The target was a DUF1828 domain-containing protein from Pseudomonadota.

Target sequence: MASLPISESAVRKAVEDAVSDLVRVSAWGEFAFVNLPIFMPSGAPATVRVRAHRDGFEIDDGGFAYRELEALGFERSFPSEAGKAADAEELQKDRRRIWVVVPGGELMRAVCDVALASRNVVAAVYDRMIDADAAEIEDYLQERLFSVFGADHVEPHEKVKGASTKDWEFSGVVHLQSGLVVFQAVSNQANSINRASTAFHDLRELPNPPQRVAVVKDKAALGANLSILSQAGRVIQGDQTDEVYRSAAA

Starting minibinder sequence: SEDESPEAFRELASISPEEIYQALKSIFERLLELYQQLKPTGDKEQFMEEAKEIFFEAAREFFKKKGINPNNEEAIELLFETFISSMMKIFNLR

A model of the two together, with the target as the first chain:
């Protein structure tokens, strides 16, 4: 009766099933684990733990923000970032987790608050790292391009139209007799890498594509992501010799 | 329109469960942003009013992309009420 695919009851069931997949609850030990559709920069879902407490419920992030930062090598940032989140959101923190105790009527709010704080701690470190690295690499890159190719051949922040018709802005565009070369400062963060890769692939589809060079601080730090950039263009380290820069432009 | 499948809901037959999930995931993320913005005020009525506006706007965009009538407000209202009821049930039951 209630299983018709285009009936009102079928529509209700499809939405109910979707919500059950968005907010997953499972028991393990003394905790209920709640996975929300809030995602760490890694793509992992933010998870919180709920357990009974004398005064209602204790909700914590189970050290998951700490673990995300540890996987990136930034676990030392957790105390300060967790402190900021705890102060701003009326939560508590200890060495490796964010937590709060609430009455039962506030359970849903607390679950959301802890999950968001946990994700935001990781995101703040990610954002600071990308912004700082990208800016530093770009400043250095532009100085190197001026030195290697001459200021009258280099246009910083120039836009180049790709095959998609989208204009892409690059850290520096070098104008040579042989053609254009685009240089892009790329940090080791996924967003920075993916943006550069997408732009390079779009330019690659042009009839006379410019040379495409990603400039990074440390190629080893990219790990498996190096291949994402190298499939789309050339990858060099910013502190390389003038000859490496000239070779990448050829 | 004469059986248990009113005309308003027949357009939904082309939507897969995965598409519903991705649309609701996107909406949920927007509602969490609204929650963070409005939680210092404590105004639950303002949150619900703006949440409904976000949901309806997102649902219309989704319908438009699927080639479904974006002004099918009866279908959108059903989706919204079911979404809210399901969210409340999860937190009230556990």
């Amino acid at each position: 009766m209630a299983s018709l695919p285009i009936s009102e009851s079928a529509v209700r069931k499809a939405v109910e099933d979707a919500v059950s997949d968005l907010v997953r609850v499972s028991a393990w030990g003394e905790f209920a684990f709640v996975n929300l559709p809030i995602f760490m920069p890694s793509g992992a879902p933010a998870t919180v733990r709920v357990r009974a407490h004398r005064d209602g419920f204790e909700i914590d992030d189970g050290g998951f923000a700490y673990r995300e930062l540890e996987a990136l090598g930034f676990e030392r940032s957790f105390p300060s970032e967790a402190g900021k989140a705890a102060d701003a959101e009326e939560l508590q923190k200890d060495r490796r987790r964010i937590w709060v105790v609430v009455p039962g009527g506030e359970l849903m709010r607390a679950v959301c608050d802890v999950a968001l704080a946990s994700r935001n701690v990781v995101a703040a470190v990610y954002d600071r790292m990308i912004d700082a690295d990208a800016a530093e690499i770009e400043d250095y890159l532009q100085e190197r391009l001026f030195s290697v190719f001459g200021a009258d051949h280099v246009e910083p922040h120039e836009k180049v139209k790709g095959a998609s018709t989208k204009d892409w802005e690059f850290s520096g565009v070098v104008h040579l007799q042989s053609g254009l070369v685009v240089f892009q400062a790329v940090s080791n963060q996924a967003n920075s890498i993916n943006r550069a890769s997408t732009a390079f692939h779009d330019l690659r589809e042009l009839p006379n594509p410019p040379q495409r060079v990603a400039v990074v601080k440390d190629k080893a730090a990219l790990g498996a992501n190096l291949s994402i950039l190298s499939q789309a263009g050339r990858v060099i380290q910013g502190d390389q010799t003038d000859e490496v820069y000239r070779s990448a432009a050829a | 329109s004469e059986d248990e499948s009113p005309e308003a809901f027949r357009e939904l037959a082309s939507i897969s469960p995965e598409e519903i999930y991705q649309a609701l995931k996107s909406i949920f993320e927007r509602l969490l942003e609204l929650y963070q913005q409005l939680k210092p005020t404590g105004d639950k009525e303002q949150f619900m009013e703006e949440a409904k506006e976000i949901f309806f706007e997102a649902a219309r965009e989704f319908f438009k992309k699927k080639g479904i009538n974006p002004n099918n407000e009866e279908a959108i209202e059903l989706l919204f009420e079911t979404f809210i009821s399901s969210m409340m049930k999860i937190f009230n039951l556990r």

Every structure described here, and every gain, loss or lack of change in binding, was computed rather than measured.

## Variant 1: L24Y/F28Y

Both substitutions placed tyrosine in the binder's second helix, where Leu24 had grazed target Val15, Ala18 and Leu22, and Phe28 had rested on target Pro37. For binding the target, L24Y/F28Y was predicted to be severely detrimental. No reliable bound structure emerged, but larger, hydroxyl-bearing side chains may have fitted this nonpolar patch poorly. The starting design remained the parent, the best design so far.

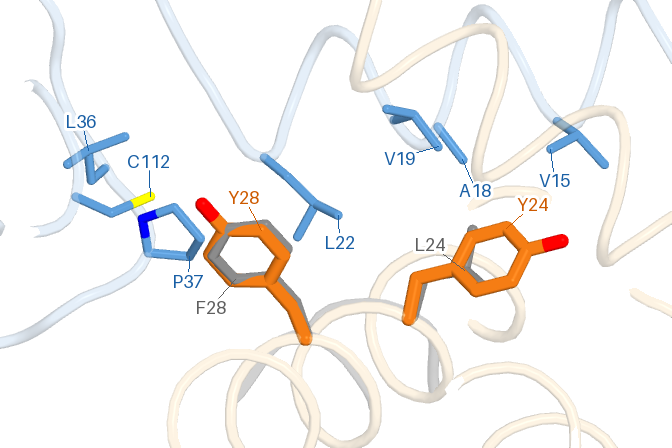
L24Y/F28Y, with old side chains in gray, new ones in orange and target residues, including Val15, Ala18, Leu22 and Pro37, in blue. These views use one predicted model apiece and draw its polar contacts as dashes; some don't hold up in repeat predictions, and the text doesn't count them.

## Variant 2: L24F/L79Q

Binder Leu24 became phenylalanine, while Leu79, which had brushed target Val11 and Val15 from the fourth helix, became glutamine. Compared with the parent, the computed outcome was strongly negative for binding. The binder could not be placed with confidence. Crowding at position 24 or a polar amide beside the valines could have been responsible, since a light contact need not mean spare room.

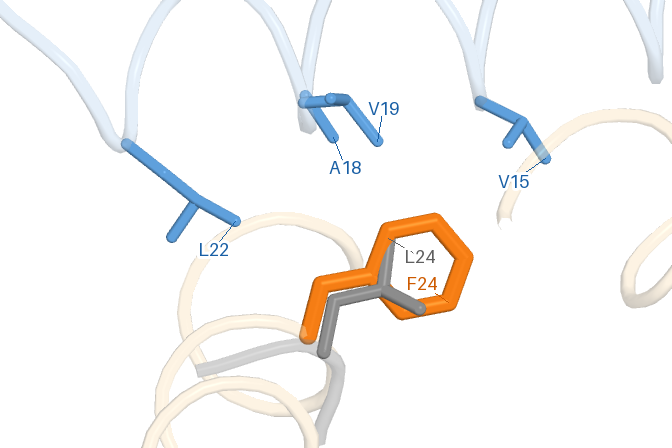
L24F beside target Val15, Ala18, Val19 and Leu22.

## Variant 3: Q36F/F91A

Binder Gln36 had lain against target Leu116, and binder Phe91 against target Met108 and Val111. Q36F/F91A made for a far worse predicted binder, with no dependable docked arrangement. Trimming a ring to a methyl group plausibly emptied a hydrophobic site, although the added bulk at position 36 could also have hurt.

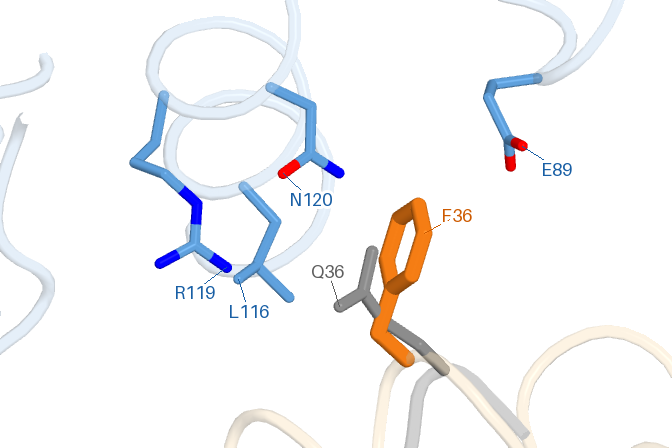
Q36F near target Glu89, Leu116, Arg119 and Asn120.

## Variant 4: F28E/R94H

This variant replaced binder Phe28, the partner of target Pro37, and the binder's terminal Arg94, which had no persistent contact. Binding was expected to fall sharply relative to the parent. The complex was too uncertain to interpret, but burying a carboxylate without a compensating partner is costly, which made F28E the likelier cause.

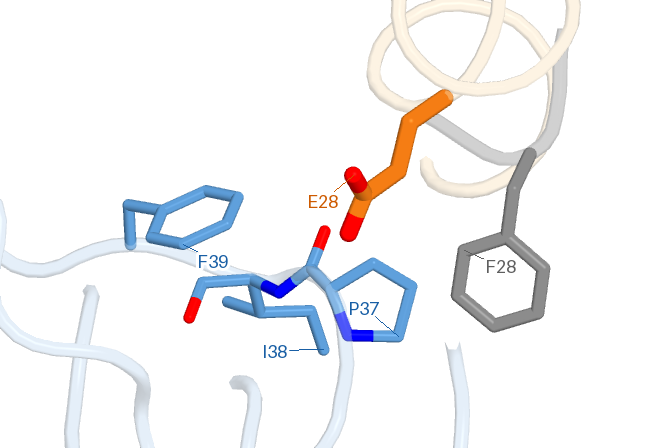
F28E, overlaid on the parent's pose, near target Pro37, Ile38 and Phe39.

## Variant 5: L78F/L93E

In the binder's fourth helix, Leu78 had sat against target Glu8, Val11 and Arg12, while Leu93 in the binder's tail had no lasting contact. The model indicated improved binding, and L78F/L93E became the parent.

Phe78 kept the same partners, and Glu93 stayed free. Binder Tyr21, Leu24 and Phe28 picked up target Ala18, Val15 and Val23, respectively, while binder Lys25 left target Phe39. The ring may have covered the valine and the nonpolar stems of its charged neighbors more fully, though neither substitution was tested alone.

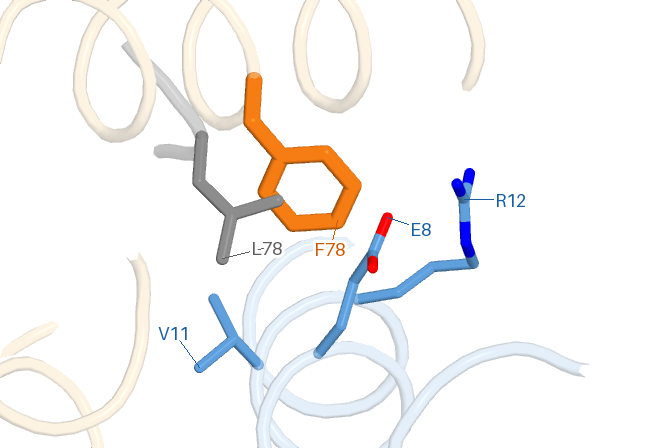
L78F with target Glu8, Val11 and Arg12.

## Variant 6: P6K/F9S

In the binder's first helix, Pro6 had skimmed target Pro5 and Ser7, and Phe9 had leaned on target Glu8. As far as predicted binding went, P6K/F9S was detrimental. Neither new residue held a contact, and binder Ile20 lost target Ala14, although binder Gln36 gained a hydrogen bond to target Arg119. Losing the ring may have loosened this helix's hold.

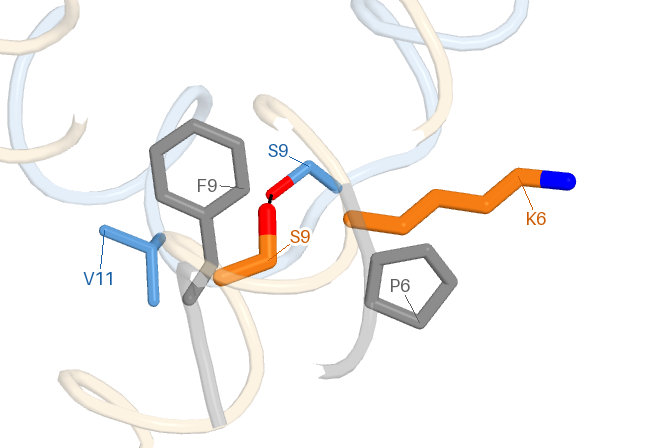
P6K/F9S near target Ser9 and Val11, with the parent overlaid on the new pose.

## Variant 7: Y35R/M88I

Binder Tyr35 had hydrogen-bonded to target Asp113 and lain against both it and Leu116; binder Met88 had only just reached target Met108. Set against the parent, Y35R/M88I was computed to be negative for binding.

Arg35 formed a salt bridge with Asp113 and kept Leu116, while Ile88 had no regular partner. A salt bridge must repay the cost of stripping water from its charges, so it may have been a poor trade for the tyrosine. M88I could also have contributed.

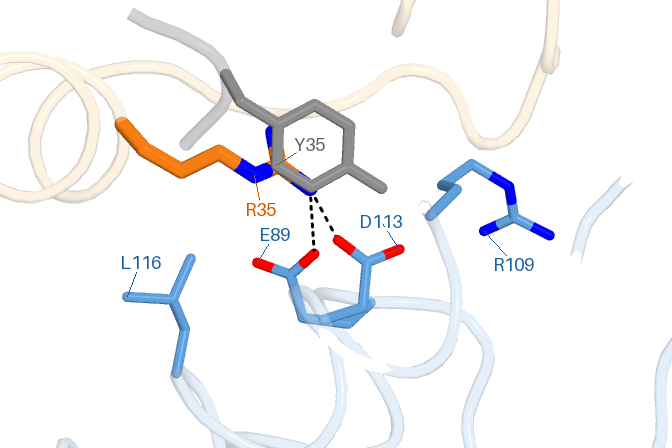
Y35R among target Glu89, Arg109, Asp113 and Leu116.

## Variant 8: Y21P/F83V

Binder Tyr21 had covered target Ala18, Asp21 and Leu22, and binder Phe83 had met target Val19. Y21P/F83V made for a much poorer binder in the prediction, without a credible bound position. Proline lacks the backbone amide hydrogen that helices rely on and may have distorted the second helix, while valine shortened the reach of position 83.

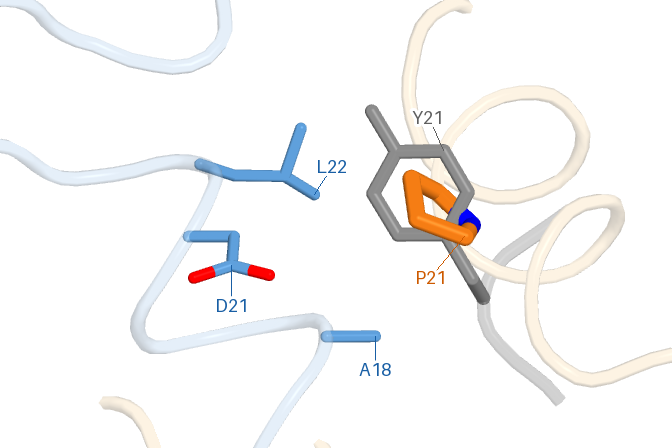
Y21P opposite target Ala18, Asp21 and Leu22.

## Variant 9: P6D/F91H

Binder Pro6 had lightly touched target Pro5 and Ser7, and binder Phe91 had nestled among target Val23, Met108 and Val111. With P6D/F91H, binding was expected to decrease relative to the parent.

His91 retained only Met108, and Asp6 met target Leu4. Binder Phe9 gained target Ser7 and Val11, but binder Leu12 and Ile20 lost contacts. The smaller, more polar histidine probably suited the hydrophobic site less well, though the aspartate's share was unknown.

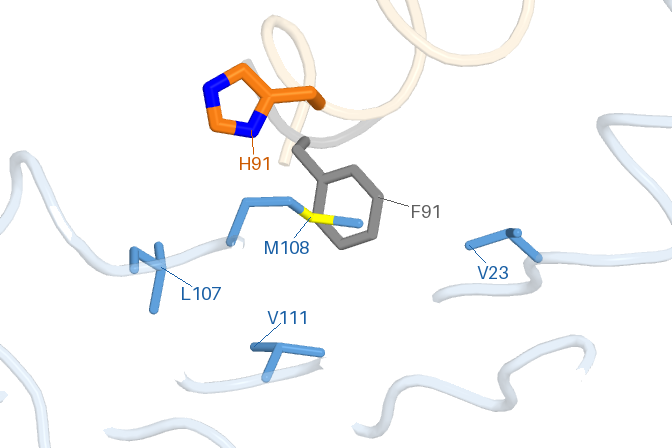
F91H with target Val23, Leu107, Met108 and Val111.

## Variant 10: P6Q

Here binder Pro6, at the fringe of target Pro5 and Ser7, was changed alone. The calculation returned improved binding, and P6Q was carried forward.

Gln6 merely brushed target Glu8. Binder Phe9 gained target Ser7 and Val11, while binder Ile20 and Phe28 gave up some contacts. The benefit may have been indirect, with proline's removal letting the first helix settle differently. The earlier replacements of Pro6 had come with substitutions that could have masked such a gain.

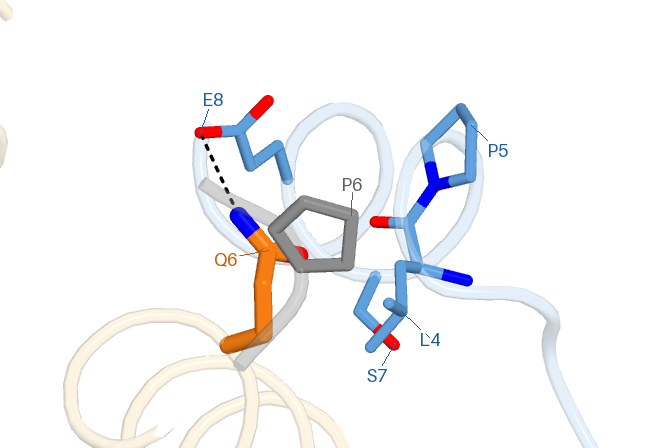
P6Q near target Leu4, Pro5, Ser7 and Glu8.

## Variant 11: F83Y

This substitution added a hydroxyl to binder Phe83, which had rested on target Val19. For modelled binding, F83Y was essentially neutral, and the parent was kept. Tyr83 still met Val19, suggesting that the ring did the work and the hydroxyl was simply tolerated.

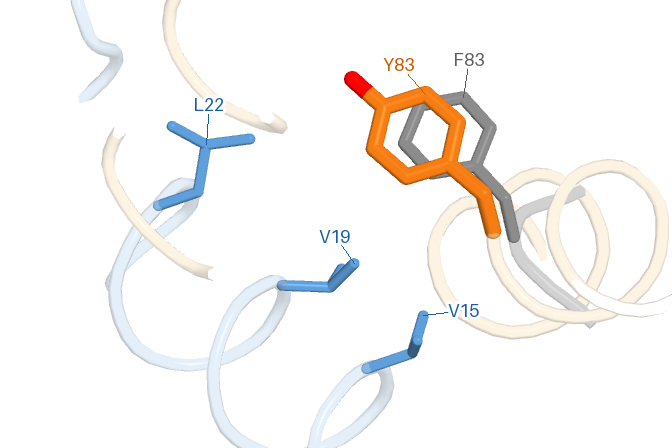
F83Y beside target Val15, Val19 and Leu22.

## Variant 12: L24H/F91N

Binder Leu24 had contacted target Val15, and binder Phe91 had engaged target Leu107, Met108 and Val111. Relative to the parent, the computed result was heavily negative for binding. No trustworthy complex was obtained. Both substitutions put polar groups at nonpolar sites, and either could have caused the loss.

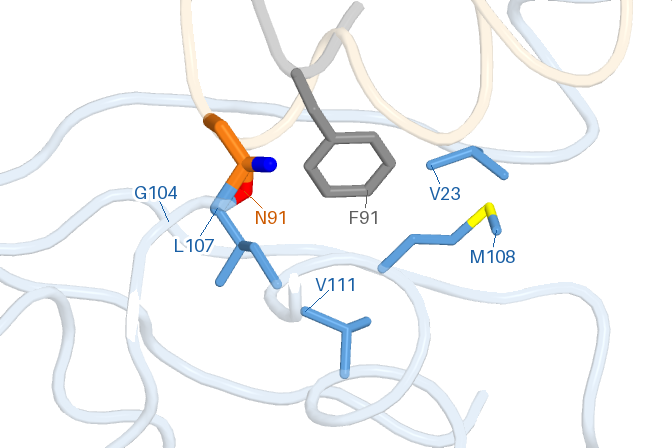
F91N amid target Val23, Leu107, Met108 and Val111.

## Variant 13: F83L

Binder Phe83, against target Val19, was exchanged for a smaller hydrophobic residue. F83L made for a worse predicted binder. Leu83 only grazed target Val15 and Val19, and new contacts from binder Phe28 and Lys39 did not compensate. Taken with F83Y, this suggested that the site needed an aromatic ring's size and shape as well as hydrophobicity.

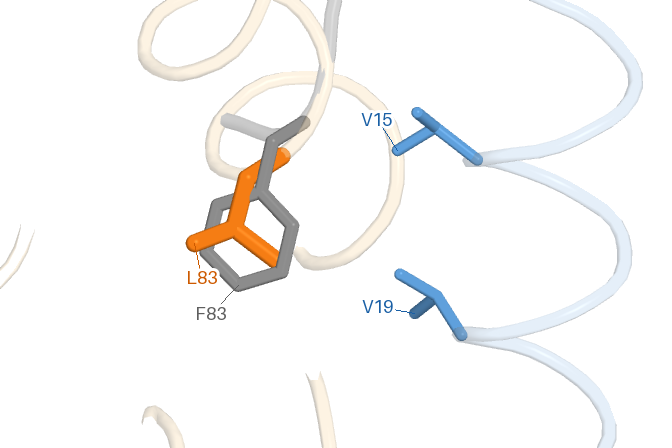
F83L facing target Val15 and Val19.

## Variant 14: K25L/T82A

In this parent, binder Lys25 had lain along target Leu22 and Phe39, and binder Thr82 against target Arg12 and Val15. With K25L/T82A, binding was expected to increase, and the variant became the parent.

Leu25 contacted target Leu22 and Pro37, and Ala82 kept only Val15; binder Tyr21 and Leu24 lost target Ala18 and Val15, respectively. Leucine plausibly suited the nonpolar patch better than a charged lysine, and alanine favors helices more than threonine does. Either effect could have mattered.

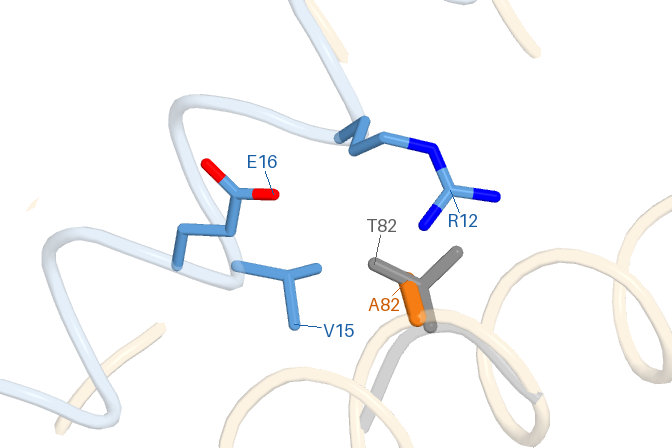
T82A near target Arg12, Val15 and Glu16.

## Variant 15: F9V/F83M

Binder Phe9 had spanned target Ser7, Glu8 and Val11, while binder Phe83 had remained on target Val19. The model reported greatly impaired binding. Val9 kept only Glu8, and Met83 scarcely reached target Val15 and Val19. Binder Lys44 also lost its salt bridge to target Glu106, and binder Lys39 approached the like-charged target Arg109. Removing both rings may have unsettled the wider interface.

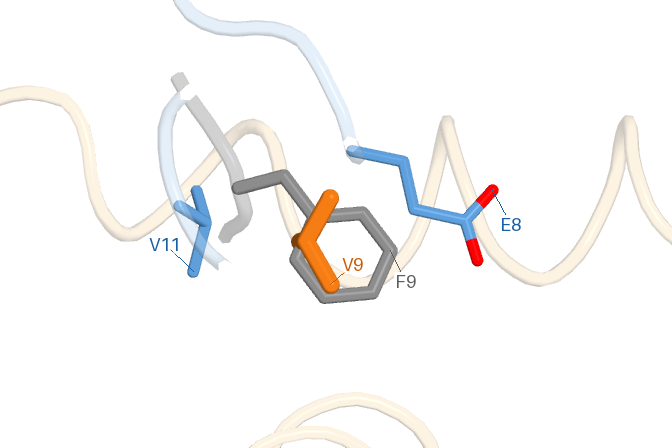
F9V near target Glu8 and Val11, with the parent overlaid on the new pose.

## Variant 16: S86A/I90Q

Binder Ser86 had touched target Glu16 and Val19, and binder Ile90 had covered target Val19 and Val23. In terms of predicted binding, S86A/I90Q was detrimental. Ala86 kept the serine's partners, whereas Gln90 left both valines and hydrogen-bonded to target Ser20. That bond probably failed to repay the lost hydrophobic contact, although I90Q was not tested alone.

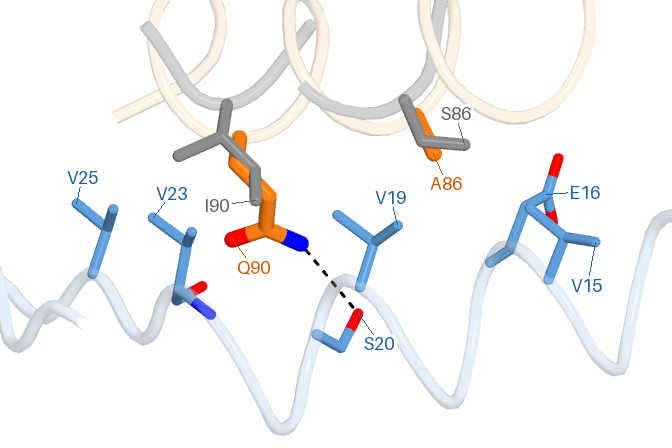
S86A/I90Q with target Glu16, Val19, Ser20 and Val23.

## The best design and what the target favored

The best design was variant 14, which carried P6Q/K25L/L78F/T82A/L93E. It was predicted to bind far better than the starting design, with a confidently modelled interface.

Final sequence: SEDESQEAFRELASISPEEIYQALLSIFERLLELYQQLKPTGDKEQFMEEAKEIFFEAAREFFKKKGINPNNEEAIEFLFEAFISSMMKIFNER

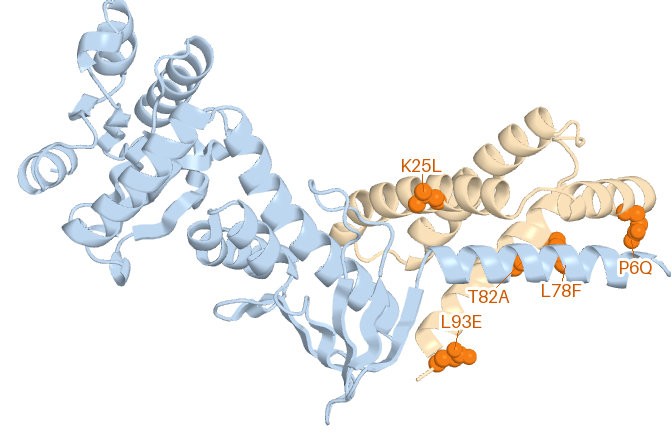
The final complex, with the target in pale blue, the binder in pale orange and side chains changed from the start as orange spheres.

The predictions favored a hydrophobic face on the binder's fourth helix: Phe78 on target Val11, Ala82 on Val15, Phe83 on Val19, Met87 and Ile90 on Val19 and Val23, and Phe91 on Leu107, Met108 and Val111. The preference for an aromatic ring was clearest at position 83, where single substitutions tested it. Paired substitutions also pointed to phenylalanine at position 91 and at position 9 in the first helix, where nearby position 6 fared better as glutamine than as proline.

In the binder's second helix, Tyr21, Leu25, Phe28 and Leu32 covered the nonpolar patch around target Leu22, Pro37 and Ile38. Polar pairs completed the interface: binder Tyr35 with target Asp113, and binder Lys39, Lys44 and Lys89 with the target's acidic residues.

The predictions disfavored variants that put rings at binder position 24 or proline at 21, shrank the aromatics at 9, 83 or 91, or made 28, 90 or 91 more polar, although most of this evidence came from paired substitutions. Overall, they favored keeping well-fitted hydrophobic contacts over trading them for a new hydrogen bond or salt bridge.